A glutamate sits among isoleucine and leucine side chains on a strand of our target, a bacterial sulfurtransferase of the TusA family. Our binder is a nanobody, numbered sequentially along its chain, as is the target. All structures and binding outcomes here are computed from modelled interfaces, not measured.

Target: MNPEREITATKNLRGVNCPMNLVYTKVAMAALKPGEVLEIILDNGPPINNVPGSVKKEGHEVLSQTQLTDGAWSVLVRKSPQTPKSP

Starting binder: QVQLVESGGGSVQAGGSLRLSCAASGQTSSLYYMGWFRQAPGKEREGVAALTIELGLRYYADSVKGRFTVSLDNAKNTVYLQMNSLKPEDTALYYCAAAKKGWVFVGPGRTPDYWGQGTQVTVSA

Modelled complex:
């Protein structure tokens, strides 16, 4: 377990179904600088099954997916870096 | 309804340390994060530090990174702000703040759901 992880923002998408959760995720990611980390909170089921994959297709890195006690998921995503070391 | 009560403010010379506390009471199980904002006279309120309650994910403003540490005592529903290497520019009214689980993009510029009354921190040169 990572002892500490910093985030730049958190976006709570509980109760938001596809495709709107993807739209909101893309808007939130657009506001980040490369290397910054967004927490996205997603419902169990279709949201957690689909949103992380779409984020990867956009070129961003999914750092973790952790289920919360209420059944929702905390997903950490790093904005695609623009530094010399490419994924 | 959640109530937030800050304590630990005071006066200190530059380079000194202070520890702020914020006790939460009421429906605290509804909270997703707690943190600290500050407002200096004539300036807008700004986010200082915050953490998510369940996972301990942390946010710090660039101006305080490396000097301030936010932490949580879940048993007491209390969040702390350890402020080290204080500068005169840190002088402000410090507010505890919290946001509910059912809400909302959190980051710079976002307004939390609950606020404390504030505790004054004054750092003299």
């Amino acid at each position: 377990m990572n002892p500490e992880r910093e985030i730049t923002a958190t976006k709570n998408l509980r109760g938001v179904n596809c495709p709107m959760n993807l739209v909101y995720t893309k808007v939130a990611m657009a506001a980040l600088k490369p290397g910054e980390v967004l927490e996205i909170i997603l419902d169990n089921g279709p949201p957690i099954n689909n949103v992380p994959g779409s984020v990867k297709k956009e070129g961003h890195e999914v750092l973790s997916q952790t289920q919360l006690t209420d059944g929702a998921w905390s997903v950490l995503v790093r904005k695609s870096p623009q530094t010399p070391k490419s994924p | 309804q959640v109530q937030l009560v800050e304590s630990g403010g005071g006066s200190v010379q530059a380079g000194g340390s202070l520890r702020l506390s914020c006790a939460a009471s009421g429906q605290t199980s509804s909270l997703y994060y707690m943190g600290w904002f500050r407002q200096a006279p004539g300036k807008e309120r700004e986010g200082v530090a915050a953490l998510t309650i369940e996972l301990g994910l942390r946010y710090y403003a660039d101006s305080v990174k490396g000097r301030f540490t936010v932490s949580l005592d879940n048993a007491k529903n209390t969040v702390y702000l350890q402020m080290n290497s204080l500068k005169p520019e840190d002088t402000a009214l410090y507010y505890c703040a919290a946001a509910k689980k059912g809400w909302v993009f959190v980051g710079p510029g976002r307004t939390p759901d609950y606020w404390g009354q504030g505790t004054q921190v004054t750092v003299s040169a």

That glutamate, target Glu39, begins hydrogen-bonded to Tyr32 in the binder's CDR1 loop. CDR2 pairs its backbone with target Arg5 and Ile7, while CDR3 lies along target Thr10 to Arg14. Mutations are always in the binder, and each trial is compared with the baseline, the best design so far.

## Trial 1

Do p.Tyr32Phe, p.Leu57Asn, p.Gly102Leu and p.Val106Met raise, lower or preserve binding?

Result: They lower predicted binding sharply. No reliable pose emerges, so we reason from the old contacts. Phenylalanine lacks the hydroxyl that Tyr32 offers target Glu39, and polar asparagine probably suits target Ile7 and Leu76 less than Leu57 does.

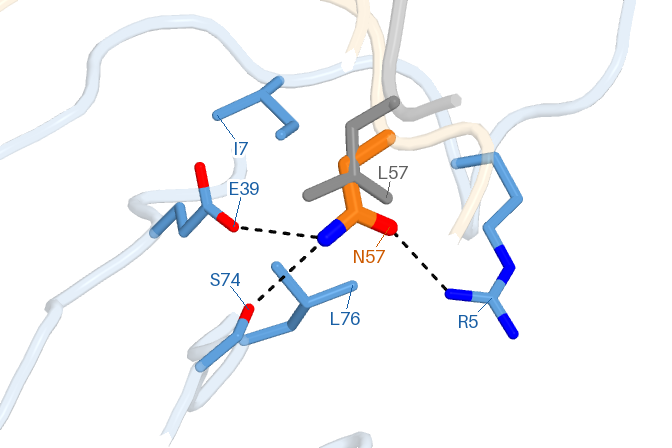
The site of p.Leu57Asn, with the old side chain gray, the new one orange, and target Arg5, Ile7, Glu39, Ser74 and Leu76 blue. Each close-up shows one of several predicted models, with close polar atoms joined by dashes; the discussion ignores those that don't recur across predictions.

## Trial 2

How would you rate p.Tyr33Arg with p.Val106Pro?

Result: Very harmful, most likely. Tyr33 has no stable target contact, whereas Val106 pairs its backbone with target Thr10. Proline might distort that stretch, but the variant's placement is uncertain and arginine could also be responsible.

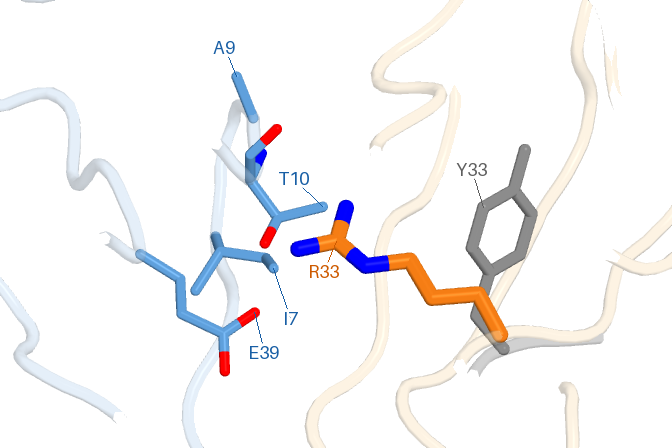
The p.Tyr33Arg variant laid onto the earlier pose, with target Ile7, Ala9, Thr10 and Glu39.

## Trial 3

Would p.Leu57Met with p.Pro108Leu make a stronger or weaker candidate?

Result: Weaker, by prediction. Leu57 nestles against target Arg5, Ile7, Glu39 and Leu76, while Pro108 only grazes target Thr8. Leucine's branched shape may matter, though we have no dependable new pose to check.

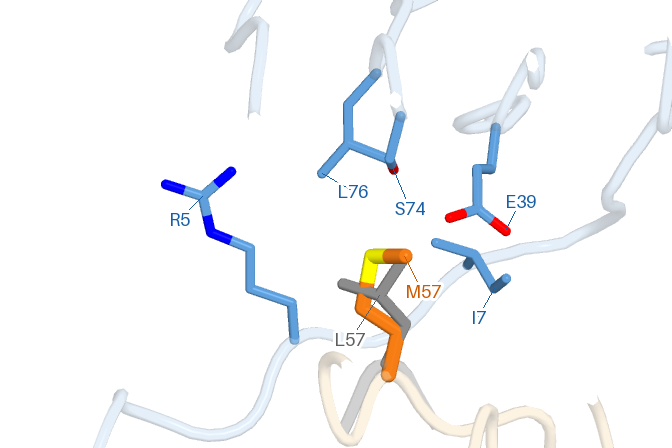
The site of p.Leu57Met, with target Arg5, Ile7, Glu39 and Leu76.

## Trial 4

Could p.Tyr33Val with p.Phe105Leu boost affinity?

Result: No, predicted binding stays level, and the baseline stands. In a shifted pose, Val33 meets target Thr10 and position 105 leaves target Lys11. Binder Tyr32 trades target Glu39 for Thr10 and Asn12, so gains and losses may cancel.

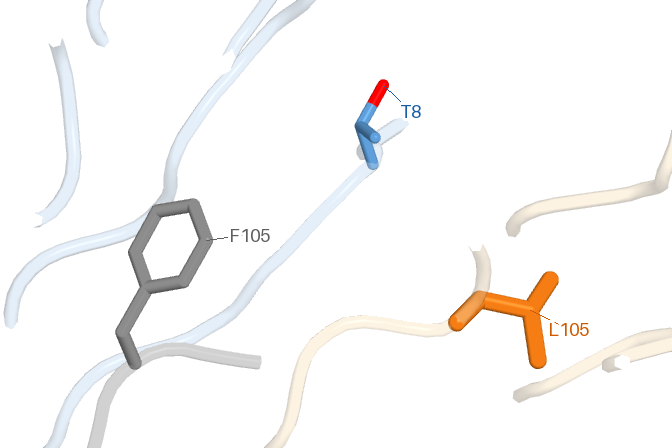
The site of p.Phe105Leu and target Thr8, with the old binder laid onto the new pose.

## Trial 5

Would p.Lys100Gly with p.Val106Leu be preferred over the baseline?

Result: No, neither is predicted to bind better. Position 100 has no lasting contact either way. Leu106 keeps valine's packing against target Thr10 without the backbone hydrogen bond, suggesting that this bond is dispensable.

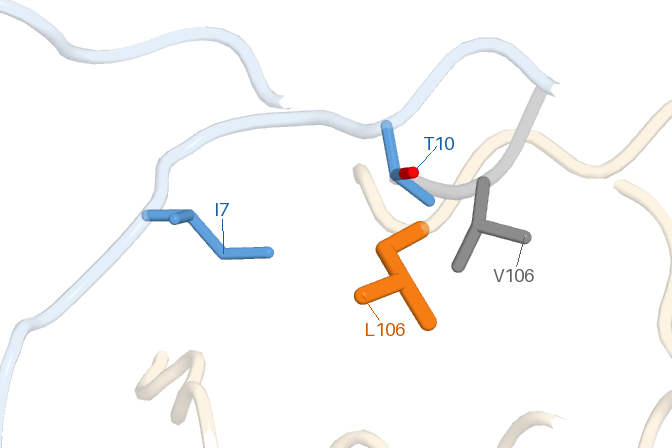
The site of p.Val106Leu, with target Ile7 and Thr10.

## Trial 6

Do p.Gly102Ser and p.Val106Tyr raise, lower or preserve binding?

Result: They preserve it, as modelled, and are not kept. Position 102 loses its faint contact with target Asn12, and position 106 leaves target Thr10. A salt bridge from binder Asp62 to target Lys33 replaces one from binder Lys65 to target Glu6. These contacts do not readily explain the tie.

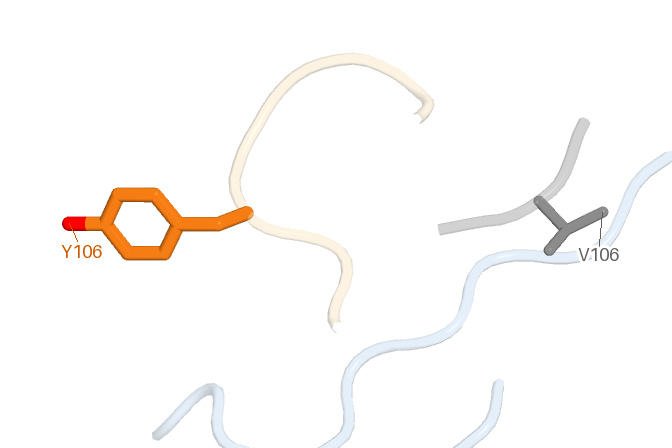
The site of p.Val106Tyr, with the old binder laid onto the new pose and no target residue close enough to draw.

## Trial 7

How would you rate p.Arg58Ser, p.Gly102Ala, p.Val104Ile and p.Val106Asp together?

Result: Severely harmful to predicted binding, with no trustworthy pose. Aspartate puts a charge where valine packs against target Thr10, and serine might loosen Arg58's backbone pairing with target Arg5 and Ile7. We cannot single out a cause.

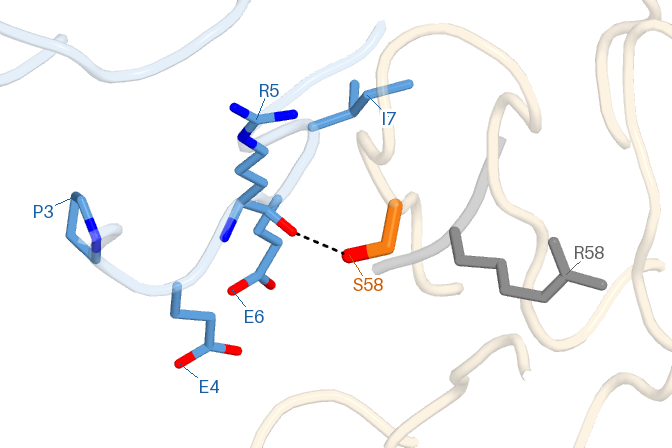
The site of p.Arg58Ser, with target Pro3 through Ile7.

## Trial 8

Would p.Lys101Pro, p.Val104Ile, p.Phe105Leu and p.Val106Leu make a stronger or weaker candidate?

Result: Stronger, by prediction, and all four enter the baseline. The pose shifts: Ile104 takes over backbone pairing with target Thr10, while Leu106 pairs with target Thr8 and packs against Ile7. Leu105 also rests on target Thr8.

Position 101 trades a hydrogen bond to target Arg14 for packing against Asn12, whose backbone now pairs with binder Gly102. This longer, strand-like pairing plausibly explains the gain. Notice that changing side chains can change which backbone groups meet.

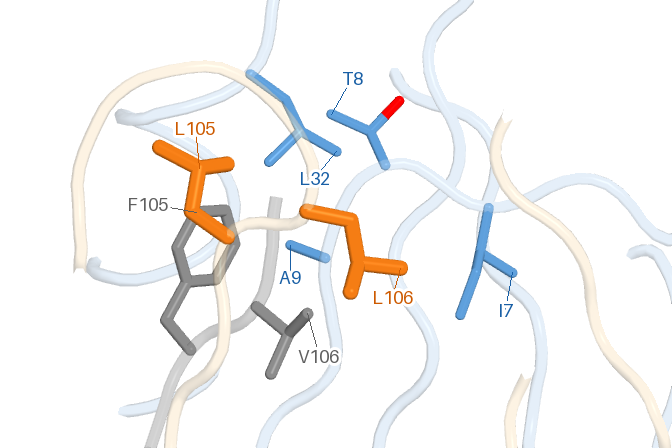
The sites of p.Phe105Leu and p.Val106Leu near target Ile7, Thr8, Ala9 and Leu32, with the old binder laid onto the new pose.

## Trial 9

Could p.Lys100Pro with p.Thr111Ser boost affinity?

Result: Yes, predicted binding improves, and both carry forward. Neither position holds a steady target contact, and binder Tyr32 and Trp103 actually lose some packing. The contacts offer no explanation, although proline may stiffen CDR3 in a useful shape.

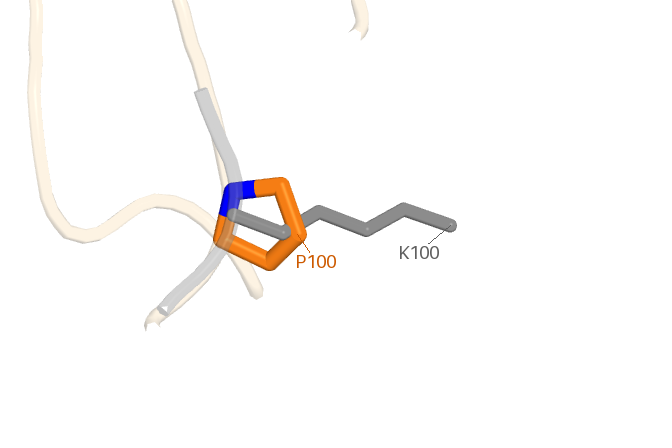
The site of p.Lys100Pro, with no target residue close enough to draw.

## Trial 10

Would p.Leu105Arg with p.Leu106Ile be preferred over the baseline?

Result: No, the baseline is expected to bind far better. Ile106 keeps leucine's contacts, and Arg105 adds a salt bridge to target Glu36 and a hydrogen bond to target Ala31, so contacts alone would mislead us. Perhaps stripping water from arginine is costly where Leu105 brushes target Ala9 and Leu32.

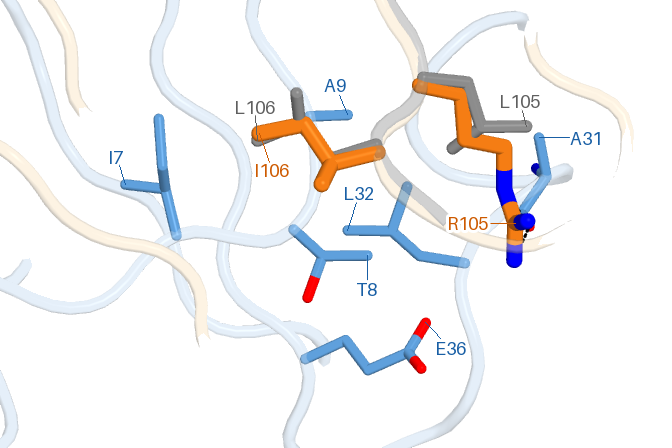
The sites of p.Leu105Arg and p.Leu106Ile, with target Ile7, Thr8, Ala9, Ala31, Leu32 and Glu36.

## Trial 11

Do p.Tyr33Val and p.Pro112Ile raise, lower or preserve binding?

Result: They raise predicted binding and join the baseline. Val33 gains a light touch on target Thr10, position 112 still lacks a steady contact, and binder Leu57 regains packing against target Arg5. These small changes do not tell us which mutation helps.

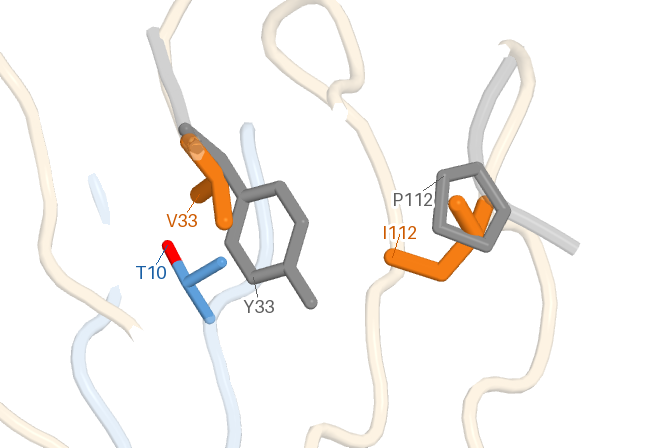
The sites of p.Tyr33Val and p.Pro112Ile, with target Thr10.

## Trial 12

How would you rate p.Val33Ser, p.Tyr59Arg, p.Leu105Phe and p.Leu106Phe together?

Result: Very harmful, as computed. Arg59 packs against target Thr8, but Phe106 loses leucine's hold on target Ile7 and Thr8, and binder Gly102 unpairs from target Asn12. The aromatic rings may be too bulky for this arrangement of CDR3.

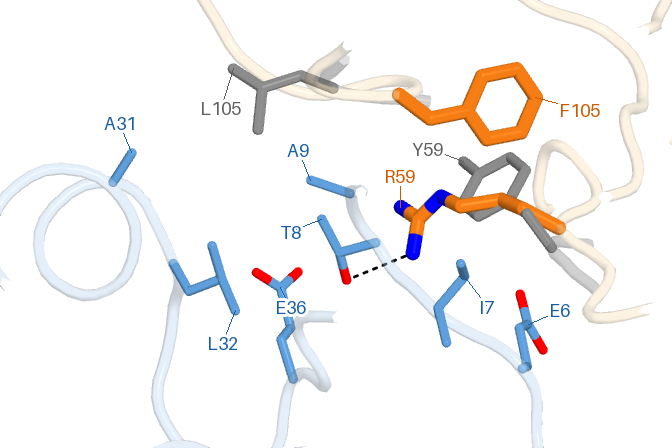
The sites of p.Tyr59Arg and p.Leu105Phe, with target Glu6 through Ala9, Ala31, Leu32 and Glu36.

## Trial 13

Would p.Leu57Gln, p.Arg58Lys, p.Gly102Ala and p.Gly107Asn make a stronger or weaker candidate?

Result: Much weaker, by prediction, with the pose unresolved. We again replace the leucine resting on target Ile7 and Leu76, a plausible cause. However, positions 58 and 102 both supply backbone pairing and could share the blame.

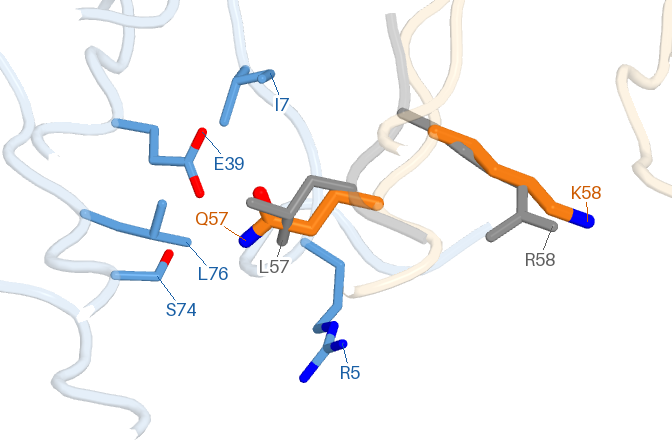
The variant with p.Leu57Gln and p.Arg58Lys laid onto the earlier pose, with target Arg5, Ile7, Glu39 and Leu76.

## Trial 14

Could p.Trp103Lys with p.Leu106Thr boost affinity?

Result: No, modelled binding falls steeply. In this baseline, Trp103 spans target Ala9, Thr10, Lys11, Ala28, Ala31 and Leu38; lysine merely skims target Asn12. Thr106 loses leucine's contacts, and the pose shifts. Losing so much hydrophobic packing probably unseats the loop.

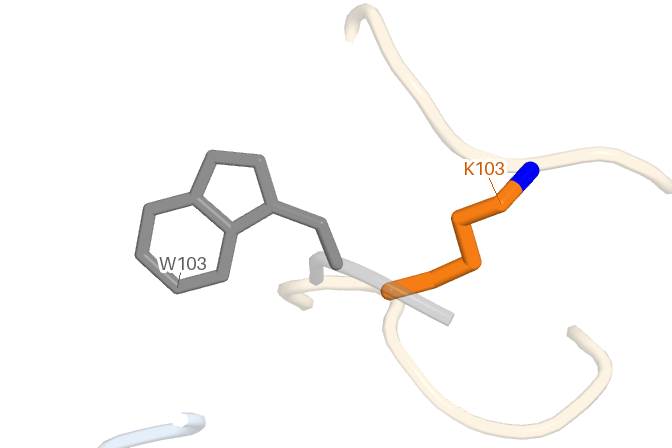
The site of p.Trp103Lys, with the old binder laid onto the new pose and no target residue close enough to draw.

## Trial 15

Would p.Pro108Asp with p.Gly109Ser be preferred over the baseline?

Result: Yes, it is predicted to bind better and becomes the baseline. Neither CDR3 position steadily touches the target before or after, though binder Tyr32 recovers packing against target Thr10. The effect may be indirect, through loop shape.

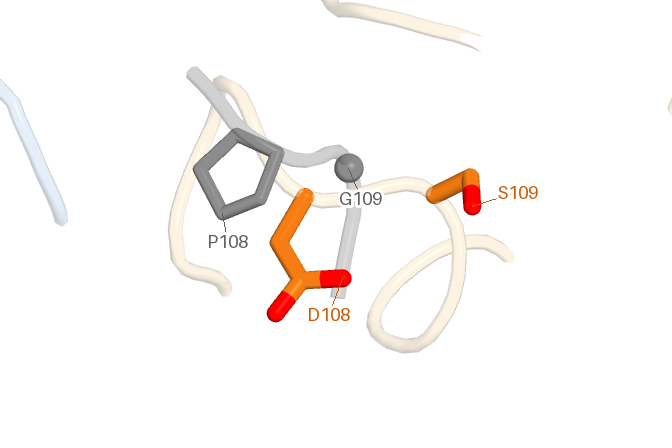
The sites of p.Pro108Asp and p.Gly109Ser, with no target residue close enough to draw.

## Trial 16

Do p.Tyr32His, p.Thr52Arg, p.Arg58Tyr and p.Pro101Thr raise, lower or preserve binding?

Result: They lower predicted binding. Arg52 gains a salt bridge to target Glu39, Tyr58 removes a like charge beside target Arg5, and Thr101 still meets target Asn12. However, His32 gives up target Glu39 and Ile41, and binder Leu55 leaves target Thr66. Those losses may outweigh the gains.

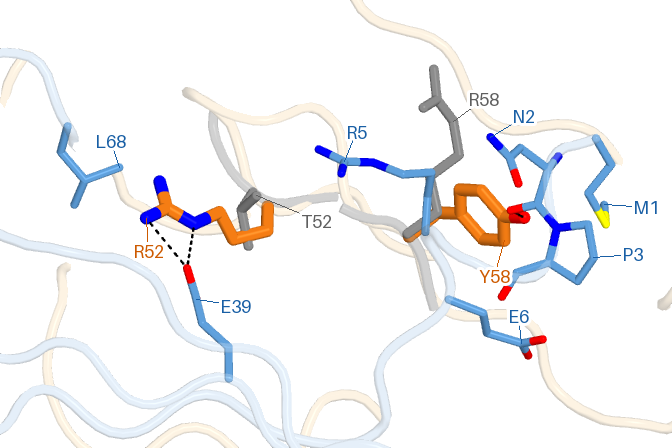
The sites of p.Arg58Tyr and p.Thr52Arg, with target residues including Met1, Asn2, Arg5, Glu6 and Glu39.

## Trial 17

How would you rate p.Tyr32Met with p.Gly102Gln?

Result: Harmful, the prediction suggests. Gln102 keeps the backbone bond to target Asn12. Met32 still packs against target Thr10 and Ile41 but loses Glu39, which points to the missing tyrosine without proving it responsible.

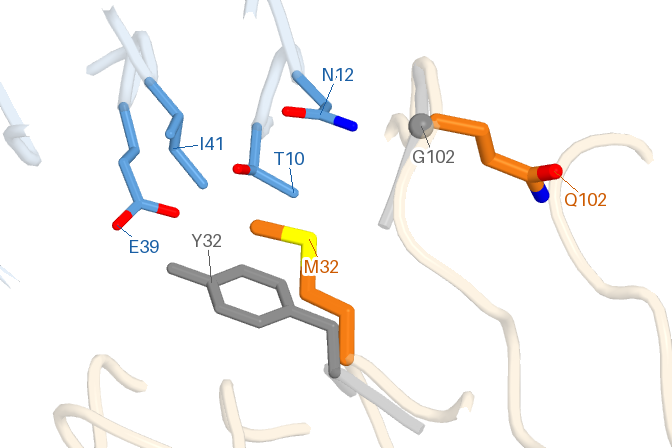
The sites of p.Tyr32Met and p.Gly102Gln, with target Thr10, Asn12, Glu39 and Ile41.

## What the target wants

The best design comes from trial 15 and inherits the mutations of trials 8, 9 and 11. It is predicted to bind far better than the start, with a confidently modelled interface.

Final binder: QVQLVESGGGSVQAGGSLRLSCAASGQTSSLYVMGWFRQAPGKEREGVAALTIELGLRYYADSVKGRFTVSLDNAKNTVYLQMNSLKPEDTALYYCAAAPPGWILLGDSRSIDYWGQGTQVTVSA

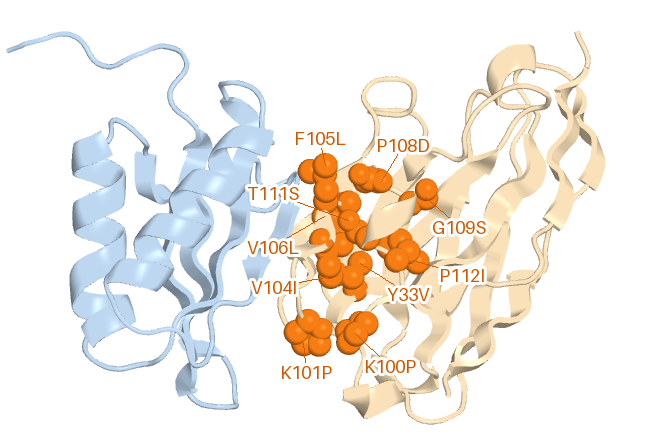
The final complex, with the target pale blue, the binder pale orange and side chains that differ from the start as orange spheres.

The predictions favor backbone pairing along the target's N-terminal stretch: binder Arg58 with target Arg5 and Ile7, and binder Gly102, Ile104 and Leu106 with target Asn12, Thr10 and Thr8, respectively. They favor a broad aromatic at binder position 103, aliphatic side chains at 104 to 106, leucine at 57, and tyrosine at 32 to pack and hydrogen-bond to target Glu39. Binder Glu54 and Leu55 contact the region around target Leu68 but remain untested.

The predictions disfavor replacing Leu57 or Trp103 and, once CDR3 is paired this way, putting charged, polar or aromatic side chains at 105 and 106. An added salt bridge is no guarantee of improvement, while loop positions without direct contacts deserve attention. Because every trial combines mutations, each single-position preference remains an inference.